# Design review: an antibody Fv against a DUF3006 protein

The target was a DUF3006 domain-containing protein from Bacillaceae.

Target sequence: MKSDKYTIDRFEGNLVVLLLREDESIEKVIPEEQLGSSYREGDILEISFDEYGGVKRADYLKDETETAREKARNLLNKLKDK

Starting Fv, numbered sequentially along each chain: VH: QVQLQESGPGLVKPSETLSLTCTVSGGSVSEKNVQWGWIRQPPGKGLEWIGSINYKGIAAYNPSLKSRVTISVDTSKNQFSLKMNSMTAADTAVYYCARFSPVPIDVSFGFYVRVILYWGQGTLVTVSS VL: QSALTQPPSVSGAPGQRVAISCTGSSANTGRGRSPHWYQQLPRTAPKLLIYGSNKRASGVPDRFSGSQSGTSASLVITGLQPEDEADYFCQSRVRGTGLRVFGTGTKVTVL

Folding the sequences together gives this model.
């Protein structure tokens, strides 16, 4: 089954809120422990889920994360100048 | 049922600080996976998101307002608040408090969107000398 | 400039169909995906009408529908009624940030 990309939006207790990279209005909440590693807000992961809704695989996308953070920084700086 | 009510002054002098409080009833500001926020609307104009905060005090702000806005939560009073410094005539608006709630769009896959189901009635704040 | 652009007004006679567009600018990267729509009757707070692009909130008649394609979204009202006269706002999130943005708003007039 094909995986999807998610952005880590925030942590709430032992839960992490993921945003679908394709459409960041869409949220998904999972236990942080399922990721198997420590991540921070804004990290982009490629995640596949098993048939029971658990995380089967999660891969950190370093280059995409760095590019996305640069784009977001530039956009927010333009909005602050207004 | 959750209800939100704004309170604070209706008149603020130029350069002074606006302070508004939203009192929550029928629910708790400590609820997980919920955000509490402020939206304003100048008379006859559109809606502008100011910012939001969760029960842990983690806030997000509109970048155009961030330098002069603080949102805080007081769990002991079941309230959250807005402070906005350096008010000008352009800040005259109706100010709404709001609860940003998760709503499912795909229950089997666990996808949710974040919407405002509960709004306060709004309070007009006029900036005038 | 970072606003979601909507026509300022649309109008129709009772029973007619009206459509309201919501189009993102370059500042709303990925815009046109899963916007929400709010209805604001005169002198009232907005209320949720459509969420996730095309899902109706509780109590919203099926004459209201939403859709999206690319960077643009649409709210359609069929069978227009006098009580539909209101301001309508789309709302979305700017990709890669926490910024929530409302559209410029559309006044619907029932003739």

All structures and binding outcomes here were computed, not measured.

## Step 1: VL R33->H and S34->A

This variant had lower predicted affinity than the starting Fv, which remained the working design. VL H33 only grazed target D23, where arginine had packed. VL A34 kept its backbone hydrogen bond to D23 but lacked the hydroxyl for serine's second bond. Either loss could have mattered.

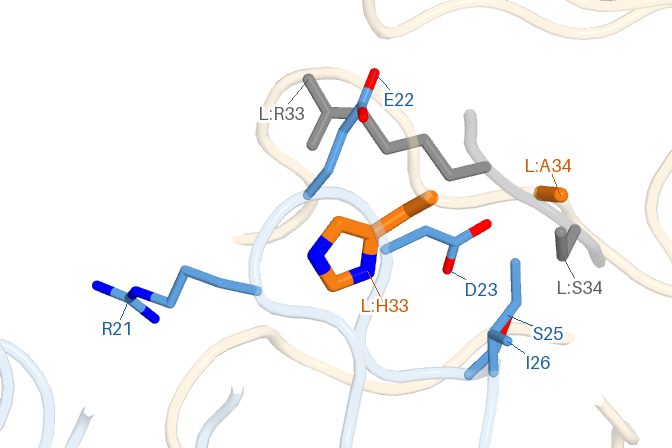
VL R33->H and S34->A beside target R21, E22 and D23, with old side chains gray, new ones orange and target residues blue. Throughout, dashed lines are the polar contacts of just the one model drawn; the description keeps to bonds found in a majority of the models.

## Step 2: VH I105->L, VL S92->F and R93->S

These mutations seemed to hurt predicted binding badly and were dropped. VH I105 had packed against target I26, and VL S92 had brushed target S25. VL R93 had formed salt bridges with target D9 and E27, making its loss a plausible cause, but the variant could not be placed reliably and no mutation was isolated.

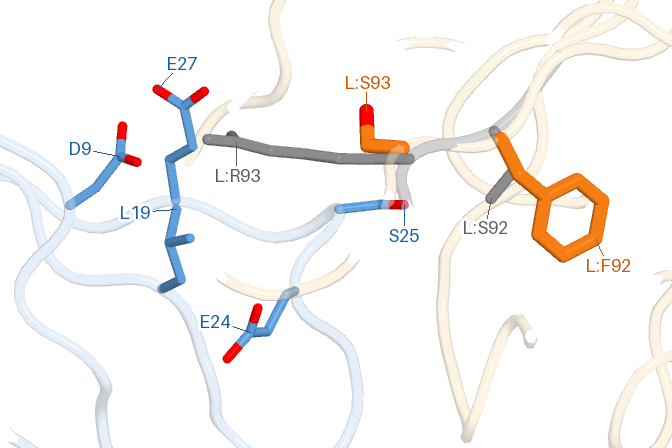
VL R93->S and S92->F, laid onto the earlier design's pose, near target D9, L19, S25 and E27.

## Step 3: VL R33->H

Predicted binding was essentially unchanged, and the mutation was not kept. Packing against target D23 gave way to light contact with E22 and D23. That packing appeared dispensable, which pointed to VL S34->A, alone or in combination, as the liability in step 1.

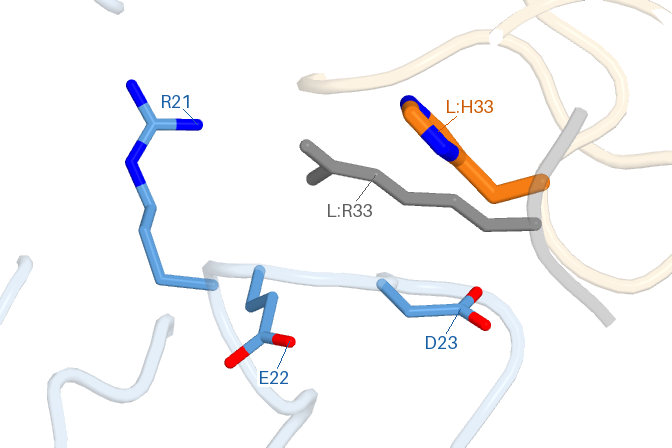
VL R33->H beside target R21, E22 and D23.

## Step 4: VL R95->S

The variant's predicted affinity roughly matched the working design's, so arginine stayed. VL R95 had bonded to the backbone of target R21 and packed against E24, whereas serine hydrogen-bonded to E24. Relief from R21's nearby positive charge may have offset the lost contacts.

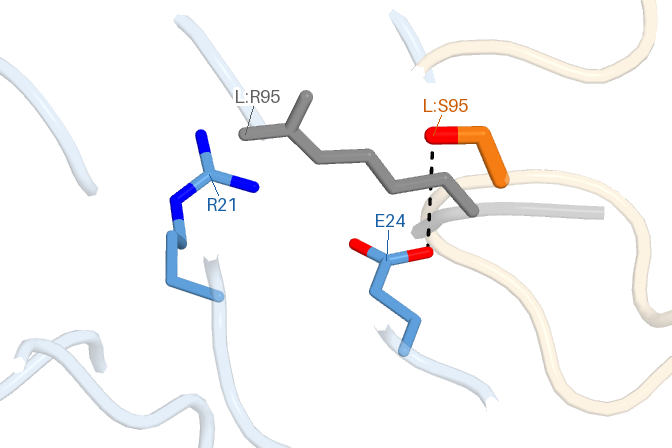
VL R95->S with target R21 and E24.

## Step 5: VL R31->G and G32->S

This pair seemed to help predicted binding and entered the working design. Neither original CDR-L1 residue had steady target contact, and afterwards VL G31 merely skimmed target D23. The contacts did not explain the gain, although moving a flexible glycine could have altered the loop's preferred shape.

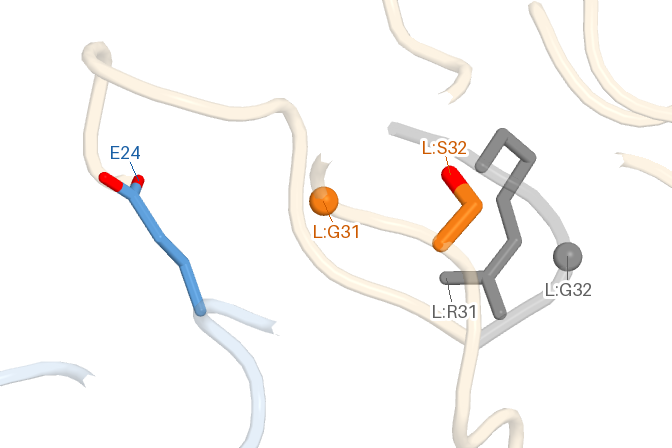
VL R31->G and G32->S near target E24, with the old binder laid onto the new pose.

## Step 6: VL G98->K

Predicted binding increased, and the lysine was carried forward. Glycine had made no steady contact from this CDR-L3 position. Lysine formed salt bridges with target D9 and E41 and a hydrogen bond to D9's backbone, so pairing with this acidic patch probably drove the gain. Elsewhere, VH N33 regained hydrogen bonds to target R10 and E12, while VL R93 lost its bridge to target E27.

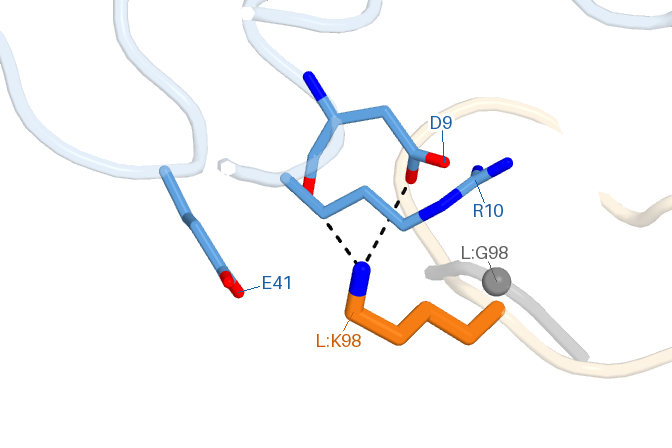
VL G98->K with target D9, R10 and E41.

## Step 7: VH G110->W and Y112->I, VL L99->I

Predicted affinity fell far below the working design's, and the variant was discarded. VH W110, like glycine, only grazed target E27 and K28. VH I112 kept the backbone bond to E27 and added packing, while VL I99 settled against target L76. VH N33 lost its bond to target R10, but the contacts hardly explained so large a fall. Replacing glycine with tryptophan may have strained CDR-H3.

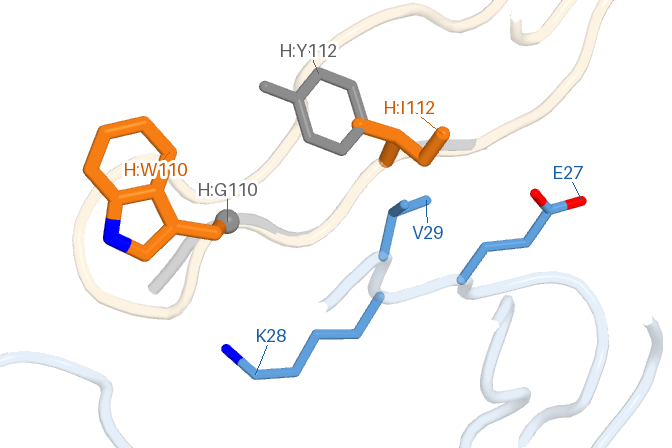
VH G110->W and Y112->I along target E27, K28 and V29.

## Step 8: VH N33->L

This mutation seemed to do little for predicted binding and was set aside. In CDR-H1, leucine kept the backbone bond to target E12 but traded asparagine's hydrogen bond to target R10 for packing against L15 and V29. The hydrophobic gain apparently balanced the polar loss.

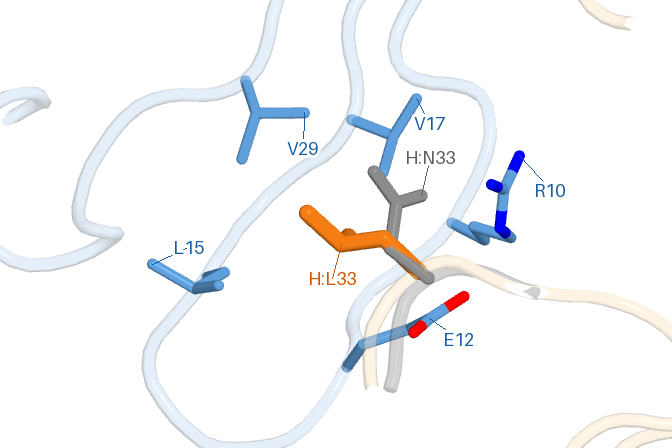
VH N33->L among target R10, E12, L15 and V29.

## Step 9: VH F111->V and VL R100->V

Predicted binding decreased, and neither mutation was kept. VH F111 had covered target I26 and K28, but the smaller valine reached only K28, and VH I105 also lost its packing with I26. VL R100 had offered just a glancing contact with target E27, now gone. Uncovering I26 was a plausible cause, though the mutations were not separated.

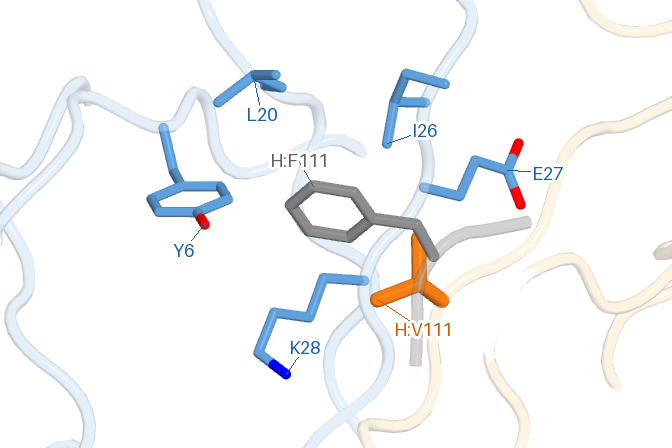
VH F111->V near target L20, I26 and K28.

## Step 10: VL S34->T

Modelled affinity was about level with the working design, which kept serine. Threonine preserved the side-chain hydrogen bond to target D23, although the backbone bond disappeared. Together with step 1, this suggested that the hydroxyl was the useful feature.

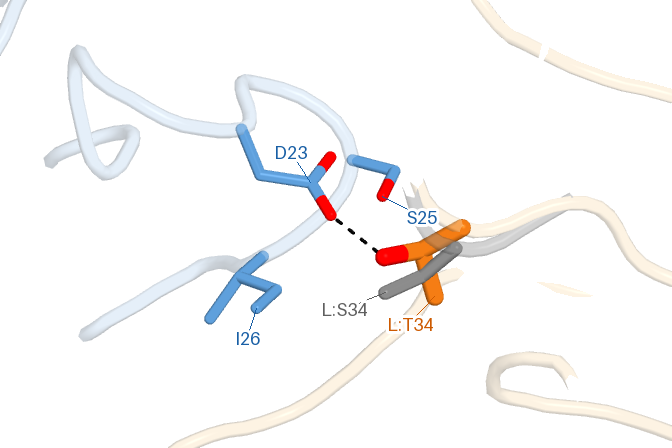
VL S34->T beside target D23, S25 and I26.

## Step 11: VL S32->G and R95->A

The pair seemed to make no real difference to predicted binding and was not adopted. VL position 32 stayed in faint contact with the target loop around D23. VL A95 gave up arginine's hydrogen bond and packing at target R21 and E24, but also its likely repulsion with R21. VH Y112 gained contacts with target E27 and V29, which may have compensated.

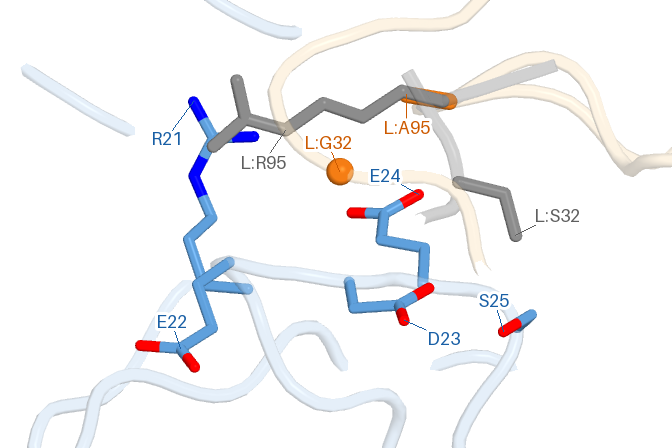
VL S32->G and R95->A beside target R21 through S25.

## Step 12: VH Y112->L, VL R33->K and T97->N

The predicted change in binding was a decrease, so the working design stood. VH L112 retained the backbone bond to target E27, and VL K33 still packed against target D23. VL N97 loosened threonine's contact with L76 on the target helix, and VH N33 lost its bond to target R10. A polar amide may have suited L76 poorly, but losing the tyrosine could also have contributed.

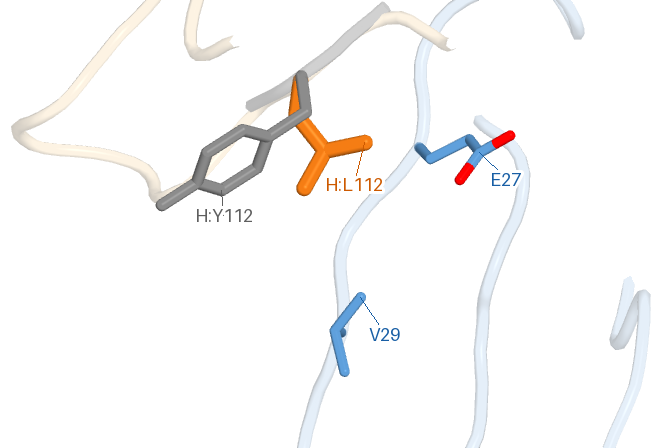
VH Y112->L with target E27 and V29.

## Step 13: VH N33->F and V113->S, VL R93->N

This variant had far lower predicted affinity and was dropped. Previously, VH N33 had bonded to target R10 and E12, VH V113 had brushed target S25 and I26, and VL R93 had paired with target D9 and packed against L19. No dependable complex emerged to show new contacts. As in step 2, VL R93 was a suspect but had not changed alone.

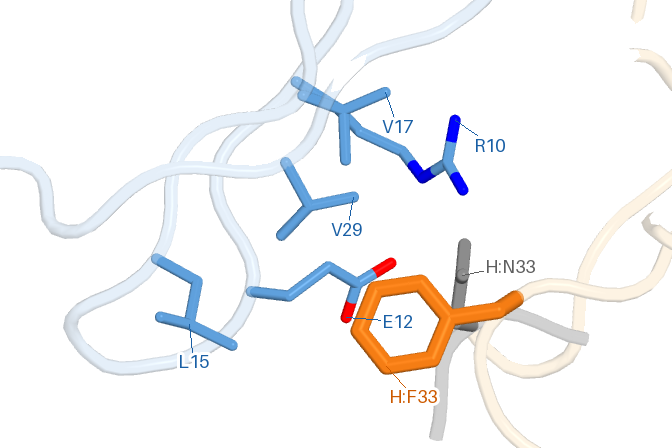
VH N33->F among target R10, E12, L15 and V29.

## Step 14: VH N33->L, P102->R and R114->T

These mutations seemed to improve predicted binding, and all were kept. VH R102 formed a salt bridge with target E27, where proline had made no steady contact. VH T114 replaced the old bridge to E27 with a hydrogen bond and removed a positive charge near target R10. VH L33 packed against target E12, L15 and V29, with backbone bonds to R10 and E12. Since leucine alone had been neutral, the gain probably involved the relocated arginine, perhaps in concert with leucine.

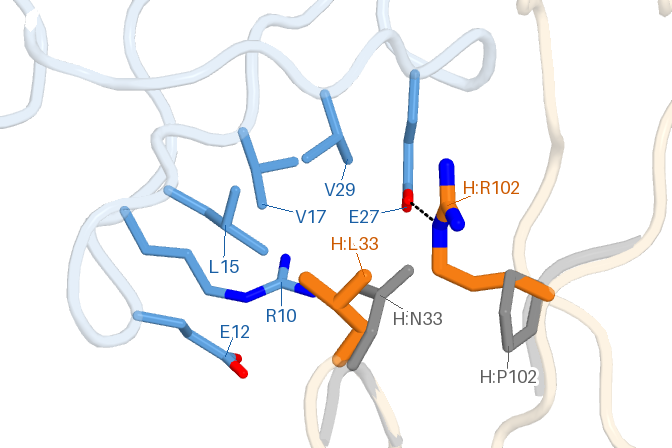
VH N33->L and P102->R with target R10, E12, L15, E27 and V29.

## Step 15: VL R33->Q and R95->S

Predicted binding hardly changed, and both arginines stayed. VL Q33 packed against target E24 instead of D23, while VL S95 again exchanged the contacts at target R21 for a hydrogen bond to E24. This target loop appeared to accept several polar arrangements.

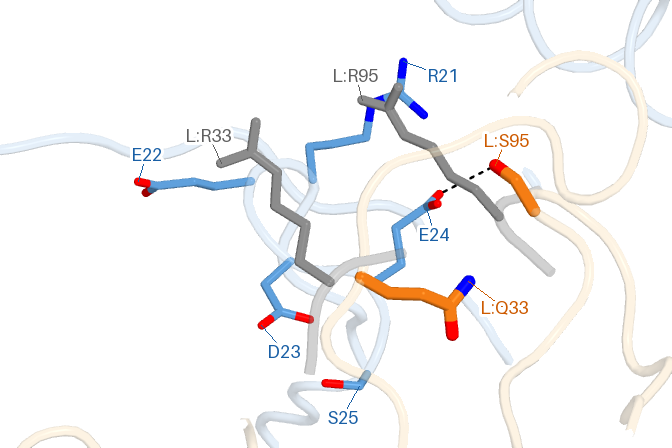
VL R33->Q and R95->S beside target R21 through S25.

## Step 16: VH Y55->K

Expected affinity roughly matched the working design's, and tyrosine was retained. From CDR-H2 it had only skimmed target E12 and G13. Lysine made no steady contact, so its charge found no lasting partner in E12.

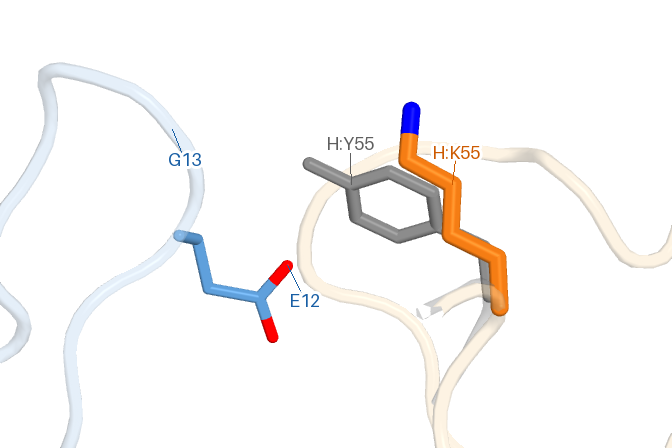
VH Y55->K near target E12 and G13.

## The resulting design

The best design came from step 14 and was predicted to bind far better than the start. It carried VH N33->L, P102->R and R114->T with VL R31->G, G32->S and G98->K.

Final sequence: VH: QVQLQESGPGLVKPSETLSLTCTVSGGSVSEKLVQWGWIRQPPGKGLEWIGSINYKGIAAYNPSLKSRVTISVDTSKNQFSLKMNSMTAADTAVYYCARFSRVPIDVSFGFYVTVILYWGQGTLVTVSS VL: QSALTQPPSVSGAPGQRVAISCTGSSANTGGSRSPHWYQQLPRTAPKLLIYGSNKRASGVPDRFSGSQSGTSASLVITGLQPEDEADYFCQSRVRGTKLRVFGTGTKVTVL

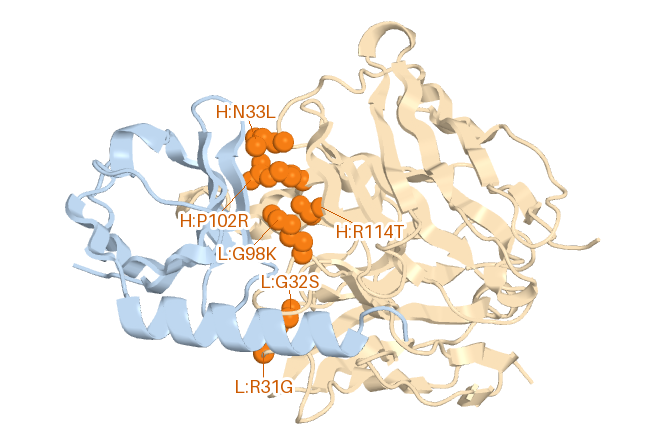
The final complex, with the target pale blue, the binder pale orange and side chains that differ from the start as orange spheres.

## What this target wanted from a binder

The predictions favored well-placed positive charges: VL K98 at target D9 and E41, VL R93 at D9, and VH R102 at target E27, with a neutral side chain at VH 114 near target R10. They also favored a hydroxyl at VL 34 for target D23.

Packing in the preferred model came from VH I105, F111 and V113 on target I26, VH L33 on target L15 and V29, and VH P63 and VL T97 on the target helix. VH F109 and Y112 held the target strand at K28 and E27 through backbone bonds. VL 33, VL 95 and VH 55 tolerated substitution without predicted gain.

The predictions disfavored variants that removed VL R93 or the VL 34 hydroxyl, shrank VH F111, made VH 112 aliphatic, or placed tryptophan at VH 110 or asparagine at VL 97. Each of these cautions came from combined mutations, so the individual costs remained inferences.